The target is a bacterial HTH cro/C1-type domain-containing protein.

Target sequence: MGKEIRLKFGRRIRRLREKKGWTQEELAYRAGLAVRQVQYLESKNPSPAKIDTIEMIAKAFGISCSRLLDL

Starting nanobody, numbered sequentially along the chain: EVQLVESGGGLVQPGGSLRLSCAASGSISSFHFMAWYRQAPGKGRELVAGIVRSGTANYADSVKGRFTISRDNAKNTLYLQMNSLRPEDTAVYYCAFVLTNLYLDSTKDYWGQGTLVTVSS

In silico complex, binder last:
Amino acid sequence: MGKEIRLKFGRRIRRLREKKGWTQEELAYRAGLAVRQVQYLESKNPSPAKIDTIEMIAKAFGISCSRLLDL
Amino acid sequence: EVQLVESGGGLVQPGGSLRLSCAASGSISSFHFMAWYRQAPGKGRELVAGIVRSGTANYADSVKGRFTISRDNAKNTLYLQMNSLRPEDTAVYYCAFVLTNLYLDSTKDYWGQGTLVTVSS
């Protein structure tokens, strides 16, 4: 299932987003994602992220995918 | 260094329309994210609409269906078409352009000076 890695990813997204002072809406806008997608990724039952979604989030934060996935 | 100048604001009656423009001093095709924010007197700045380089747009719930963000890369201009305006849309509107540099793990935010929109009968 990969639930543990999805929970780690959601927590990293939350930490990076909060360090920037961004809401989930702000992150979603900057990444070109639906707000619900960000909500699901950060939830207690996270959806899996596609590689494209990871790249979009990394670009929003201004970091590499490798840096984003350093869970 | 890119400079952004907003225009198109003004006084309009409820139900009216305005089109805001944000002219950039250079090419906008390299920016990752371009957006309109607004700030009403005594309130915080809020995101109204944003568009990423791929063309995907997002809108605040309060403006969805009434506002449309668009861009013209040839004119280096970002637009906000505002229809069915309400008094609560009264604010200074700012455009923002975000450049991402993955080699430096950084982003650079460029902001305009703002254009006032007043919706009043």

Every structure and outcome here is computed, so when we call a design tighter or weaker, we mean a prediction and never a measurement.

## Trial 1: Val52, Arg53 and Asp105

We begin with p.Val52Glu and p.Arg53Lys in CDR2 and p.Asp105Glu in CDR3. Predicted binding is greatly reduced, with no reliable pose. In the starting design, our baseline, Val52 rests against target Gly32, Arg53 sits near the like charge of target Lys59, and Asp105 touches target Ile63 while forming a salt bridge with Arg67. Putting charge on a nonpolar contact or lengthening the bridging acid could each be costly, but we cannot separate the three edits.

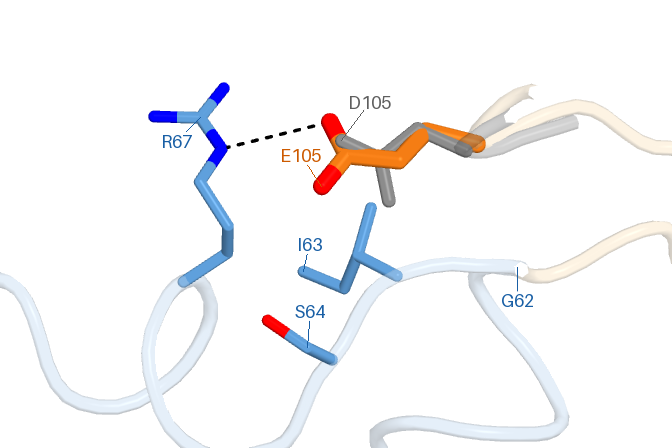
The p.Asp105Glu edit near target Gly62, Ile63 and Arg67, with the old side chain gray, the new one orange and target residues blue. These views use one predicted model apiece and draw its polar contacts as dashes; the description keeps to bonds found in a majority of the models.

## Trial 2: Ala57, Leu102 and Tyr103

Next come p.Ala57Ile in CDR2 and p.Leu102Pro and p.Tyr103Gly in CDR3. This variant is predicted to bind more tightly. Positions 57 and 103 make no consistent target contact before or after. Leu102 lies against target Gly62 and Ile63, whereas proline only grazes Gly62. Elsewhere, binder Leu47 gains contact with target Glu25, and binder Thr100 loses its hydrogen bond to the target's Lys59 backbone.

These contacts do not readily explain the gain, though proline and glycine may favor a different loop shape. All three edits enter the baseline together.

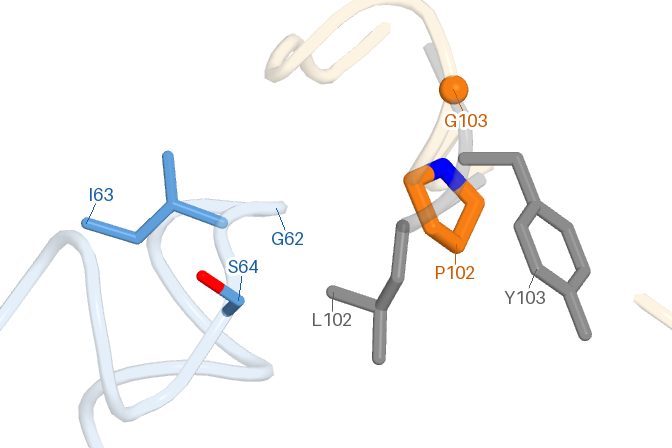
The p.Leu102Pro and p.Tyr103Gly edits beside target Gly62, Ile63 and Ser64.

## Trial 3: Tyr59, Pro102 and Ser106

Now we combine p.Tyr59Phe in CDR2 with p.Pro102Thr and p.Ser106Tyr in CDR3. Predicted binding is sharply reduced, and no placement is convincing. In the baseline, the Tyr59 backbone hydrogen-bonds to target Tyr29, Pro102 brushes target Gly62, and Ser106 pairs with that glycine backbone to backbone. A large ring at 106 might crowd this close approach, although either other edit could be responsible.

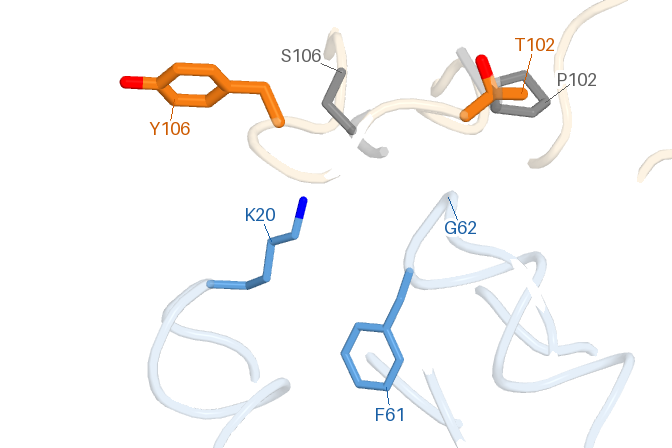
The p.Ser106Tyr and p.Pro102Thr edits, laid onto the baseline pose, with target Lys20, Phe61 and Gly62.

## Trial 4: Asp105

On its own, p.Asp105Thr in CDR3 is predicted to weaken binding. Aspartate offers a salt bridge to target Arg67 and packing against Ile63, while neutral threonine merely skims target Phe61, Gly62 and Ile63. The neighboring binder residue, Ser106, also loses its backbone hydrogen bond to Gly62. We can infer that the charge pair helps hold this stretch of CDR3 against the target, and we keep aspartate.

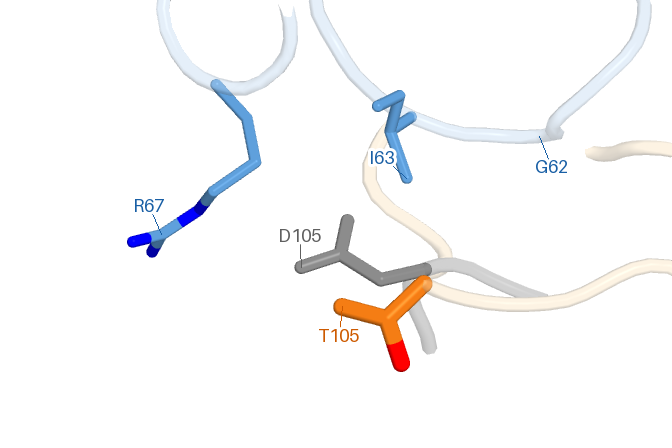
The p.Asp105Thr edit with target Gly62, Ile63 and Arg67.

## Trial 5: Thr56

With p.Thr56Ile in CDR2, predicted binding is improved. Both side chains sit against Gly32 in a target loop, so the partner stays the same. Isoleucine keeps threonine's branched shape but replaces the hydroxyl with more hydrocarbon. Glycine leaves its backbone exposed, and a larger nonpolar group plausibly covers that surface better. Ile56 joins the baseline.

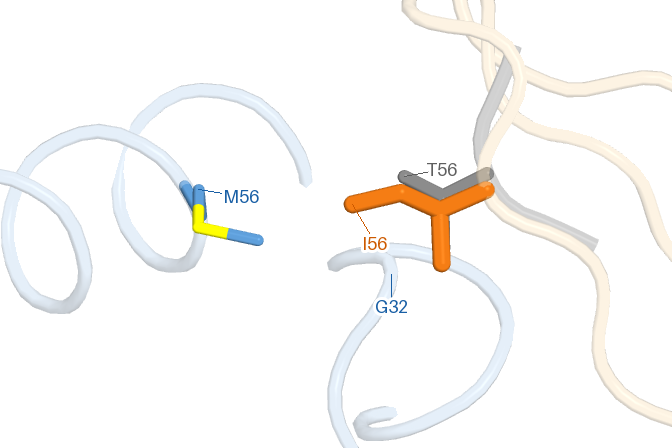
The p.Thr56Ile edit with target Gly32 and Met56.

## Trial 6: Phe33, Tyr59 and Asp105

Here we take p.Phe33Arg in CDR1 together with p.Tyr59Phe and p.Asp105Gln. The variant is predicted to bind far more weakly and has no dependable pose. Baseline Phe33 lies against target Tyr29 and Arg30, so arginine would bring one positive charge toward another. Glutamine cannot make Asp105's salt bridge to target Arg67, while phenylalanine could in principle keep Tyr59's backbone bond to Tyr29. The charge changes are plausible causes, but neither is isolated.

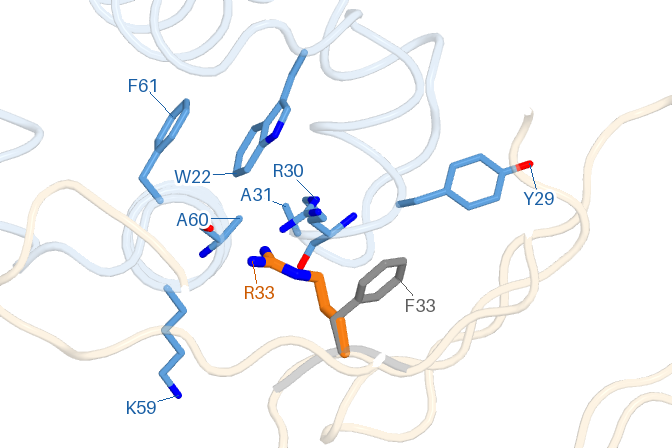
The p.Phe33Arg edit, laid onto the baseline pose, with target Tyr29, Arg30 and Ala31.

## Trial 7: Val98

The CDR3 edit p.Val98Met is predicted to weaken binding greatly, leaving no credible pose. Valine makes only a glancing contact with target Arg30, too little to explain so large an effect. Perhaps the longer methionine crowds that arginine, or perhaps a compact, branched residue is needed to support the base of the loop.

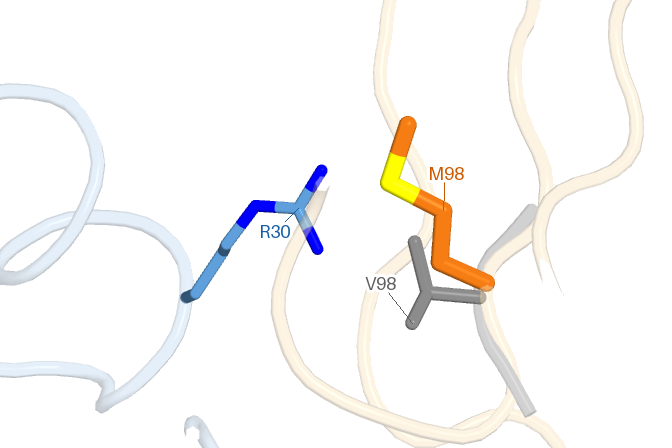
The p.Val98Met edit, laid onto the baseline pose, beside target Arg30.

## Trial 8: Thr107

Farther along CDR3 we try p.Thr107Ile. Predicted binding is strongly reduced, and the complex is no longer placed with confidence. Threonine lightly touches target Lys20, Ala60, Phe61 and Gly62, a site that may have little spare room and may favor a hydroxyl near the lysine. Notice that this is the same substitution we made at position 56: its value depends on the surroundings.

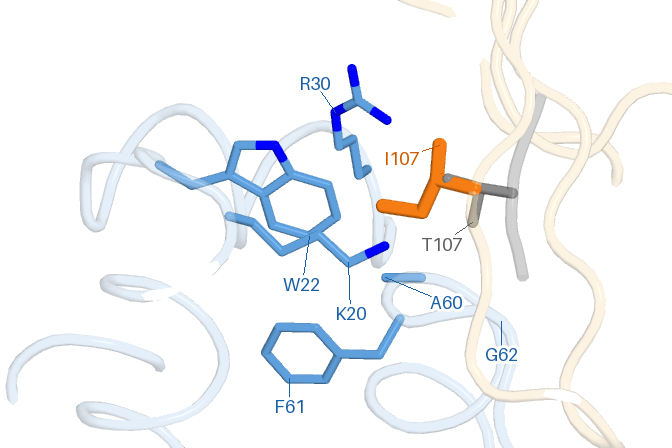
The p.Thr107Ile edit, laid onto the baseline pose, with target Lys20, Ala60, Phe61 and Gly62.

## Trial 9: Asp105, Ser106 and Thr107

Three CDR3 neighbors change at once: p.Asp105Met, p.Ser106His and p.Thr107Asp. The variant is predicted to bind much more weakly, without a reliable pose. Methionine removes the acid that pairs with target Arg67, histidine adds bulk where Ser106 bonds to the target's Gly62 backbone, and aspartate replaces threonine's light contacts with a charged group. An acid near target Lys20 might sound attractive, but any benefit it has does not rescue this combination.

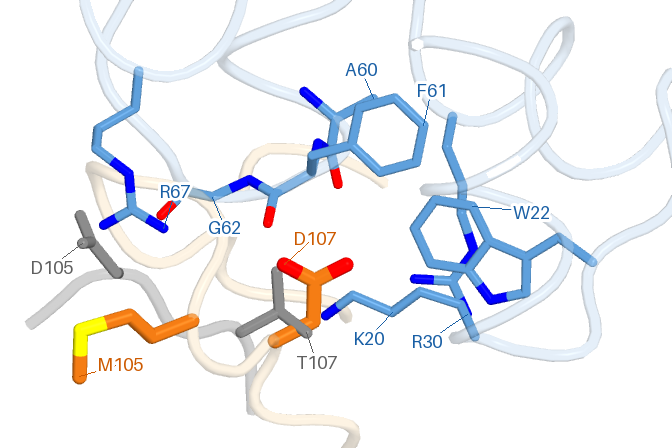
The p.Thr107Asp and p.Asp105Met edits, laid onto the baseline pose, with target Lys20, Phe61, Gly62 and Arg67.

## Trial 10: His32

In CDR1, p.His32Tyr leaves predicted binding greatly reduced and the pose unresolved. Histidine does two jobs in the baseline, hydrogen-bonding to the backbone of target Arg30 and leaning against target Lys59. Tyrosine is also aromatic, but it is larger and carries its polar group farther out, so it probably cannot do both from the same position.

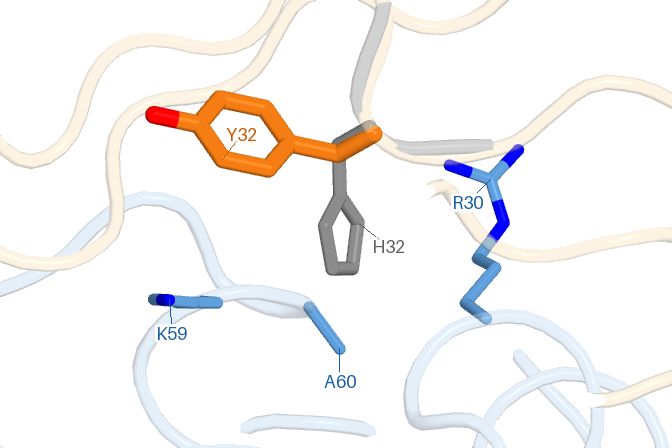
The p.His32Tyr edit, laid onto the baseline pose, with target Arg30, Lys59 and Ala60.

## Trial 11: Phe33

Next door, we make p.Phe33Met. This is predicted to weaken binding severely, and no trustworthy pose emerges. Phenylalanine presents a flat face to Tyr29 and Arg30 on a target helix, and rings suit both aromatic and arginine neighbors. Methionine stays nonpolar but is flexible and has no ring. That suggests shape matters here, consistent with the earlier arginine variant.

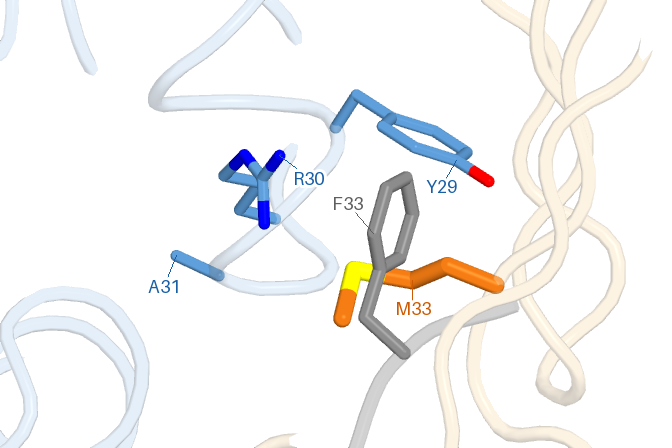
The p.Phe33Met edit with target Tyr29, Arg30 and Ala31.

## Trial 12: Val98, Thr100 and Pro102

Back in CDR3, we combine p.Val98Leu, p.Thr100Pro and p.Pro102Leu. Predicted binding is greatly reduced, with no settled pose. In the baseline, Val98 grazes target Arg30, Thr100 rests on target Gly62, and Pro102 just reaches the same glycine. Leucine at 102 restores the starting residue, while leucine at 98 adds bulk, as methionine did. Proline at 100 could also bend the loop differently, so the cause remains open.

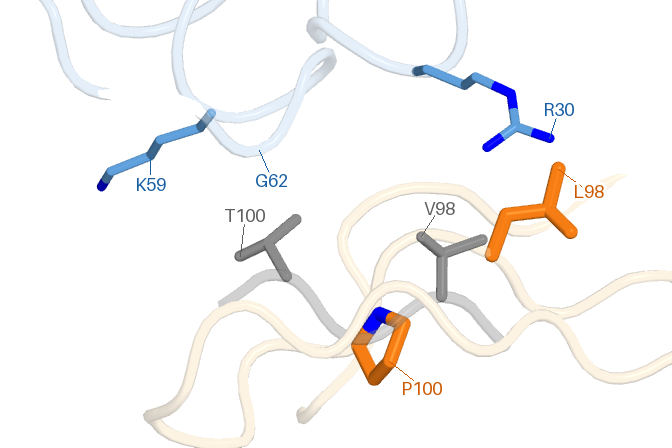
The p.Val98Leu and p.Thr100Pro edits with target Arg30, Lys59 and Gly62.

## Trial 13: Tyr59

A variant carrying only p.Tyr59Lys in CDR2 is predicted to bind far more weakly and lacks a convincing pose. Tyr59 bonds to target Tyr29 through its backbone, which lysine also has, so the contact does not explain the result. The tyrosine side chain may help hold that backbone in place. Both phenylalanine variants also fared poorly, but their other edits prevent us from judging the hydroxyl.

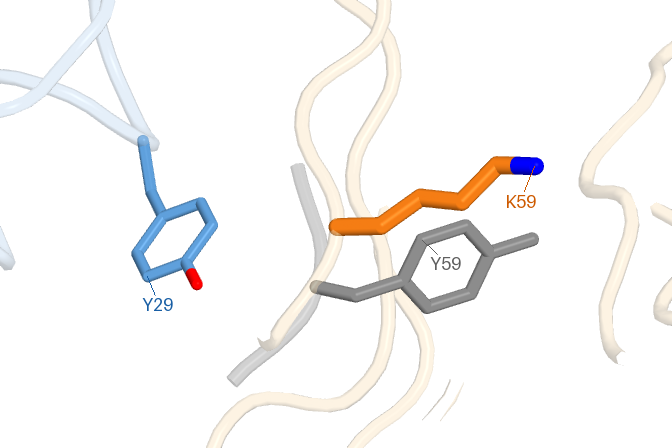
The p.Tyr59Lys edit beside target Tyr29.

## Trial 14: Asp109

Now consider p.Asp109Lys in CDR3. Predicted binding is sharply reduced, and the nanobody finds no reliable placement. Aspartate forms a salt bridge with target Arg30, and lysine would turn that attraction into repulsion. This arginine also meets binder His32 and Phe33, so disturbing it could plausibly unsettle several contacts at once.

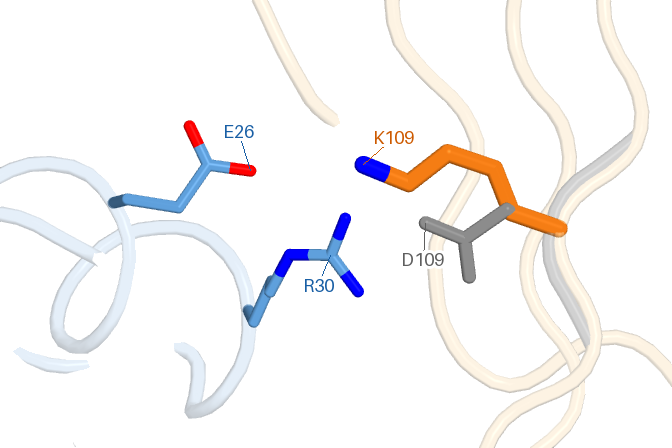
The p.Asp109Lys edit, laid onto the baseline pose, with target Glu26 and Arg30.

## Trial 15: Gly50

At the start of CDR2, p.Gly50Leu is predicted to weaken binding markedly, with no dependable pose. Glycine makes only slight contact with target Tyr29, but binder Phe33, Leu47 and Asn58 all press against that tyrosine. The absence of a side chain probably leaves room for it, and leucine would intrude on that space.

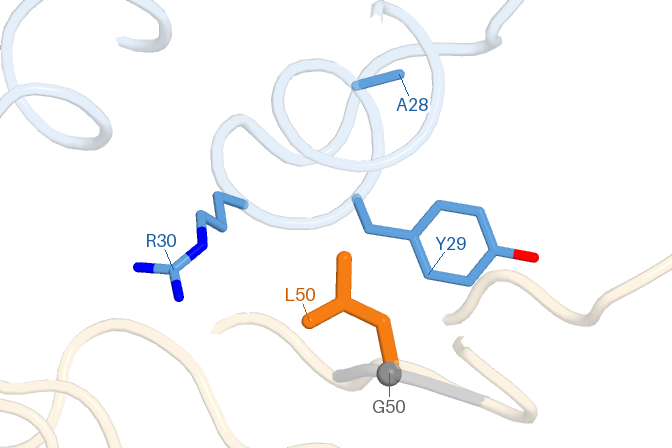
The p.Gly50Leu edit, laid onto the baseline pose, with target Ala28, Tyr29 and Arg30.

## Trial 16: Arg53

Staying in CDR2, we try p.Arg53Ser. The variant is predicted to bind more tightly. Neither the baseline arginine nor the new serine has a lasting target contact, so contacts give no direct explanation. In the starting design, however, Arg53 lies near target Lys59, and removing its positive charge may ease a longer-range repulsion. We carry Ser53 forward.

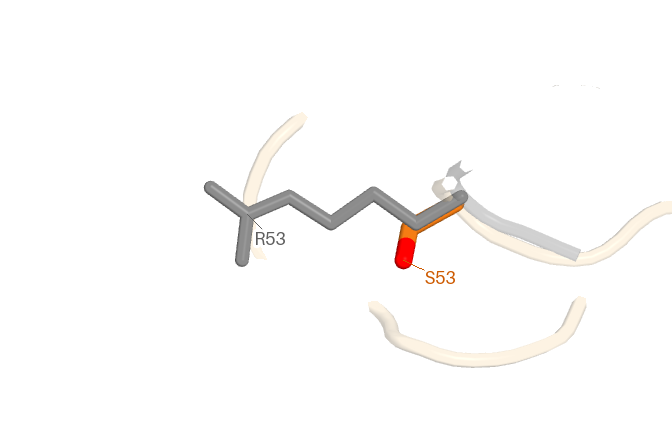
The p.Arg53Ser edit, with no target residue close enough to be drawn.

## Trial 17: Asn58

For p.Asn58Leu, also in CDR2, predicted binding is greatly reduced and no pose is well supported. Asparagine nestles against target Tyr29 and hydrogen-bonds to the backbone of target Leu33. Leucine is similar in size, but its side chain cannot make that bond. The polar amide therefore seems to matter beyond the space it fills.

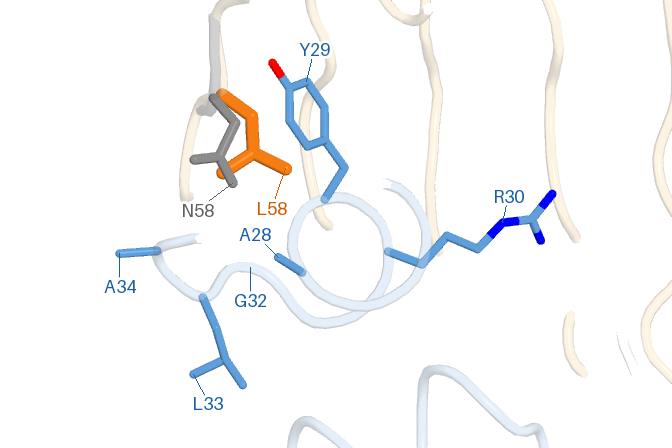
The p.Asn58Leu edit, laid onto the baseline pose, with target Tyr29, Gly32 and Leu33.

## Trial 18: Thr107

We return to CDR3 with p.Thr107Ser, which is predicted to weaken binding. In the current baseline, Thr107 hydrogen-bonds to target Lys20. Serine keeps a hydroxyl but only brushes target Lys20 and Phe61, and a new contact between binder Pro102 and target Ile63 does not compensate. Taken with the isoleucine variant, this suggests the site favors both of threonine's features: the hydroxyl, and a methyl that may orient it. Threonine stays.

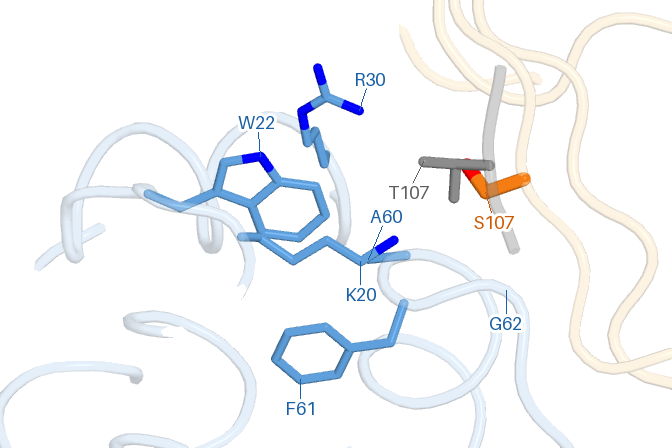
The p.Thr107Ser edit with target Lys20, Phe61 and Gly62.

## What this target favors

The best design comes from trial 16 and carries p.Arg53Ser, p.Thr56Ile, p.Ala57Ile, p.Leu102Pro and p.Tyr103Gly. It is predicted to bind much more tightly than the starting nanobody, although confidence in its modelled interface is only moderate.

Final sequence: EVQLVESGGGLVQPGGSLRLSCAASGSISSFHFMAWYRQAPGKGRELVAGIVSSGIINYADSVKGRFTISRDNAKNTLYLQMNSLRPEDTAVYYCAFVLTNPGLDSTKDYWGQGTLVTVSS

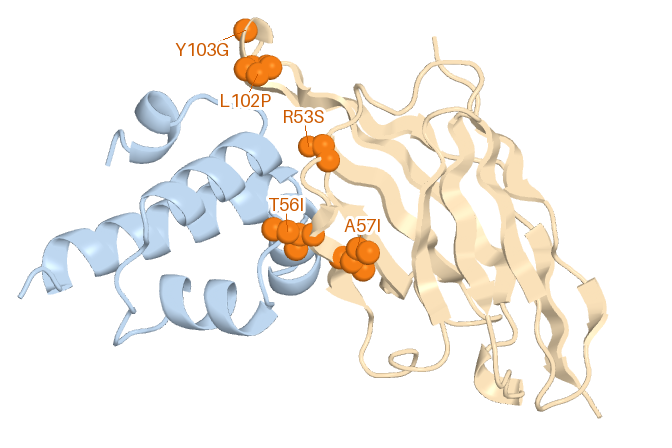
The whole final complex, with the target pale blue, the binder pale orange and the side chains that differ from the start as orange spheres.

The predictions favor a binder built around target Tyr29 and Arg30, with an aromatic ring at binder position 33, histidine at 32, an acid at 109, and room left by Gly50 and Val98. Binder Asn58 supplies an amide for the target's Leu33 backbone, and Tyr59 is best retained. Framework residues Tyr37, Leu47 and Ala60 also meet this target helix, though no trial tests them.

On the other side, the predictions favor Asp105 opposite target Arg67 and Thr107 opposite target Lys20, with binder Thr100 and Ser106 lying along target Gly62. Over target Gly32, they favor nonpolar cover from Ile56, beside the retained Val52. Position 53 does better with serine than arginine, and Ile57, Pro102 and Gly103 are supported only as a set.

What the predictions disfavor is added bulk at binder positions 32, 50, 98 and 107, loss of the ring at 33 or the amide at 58, and removing or reversing the acids that face the target's arginines.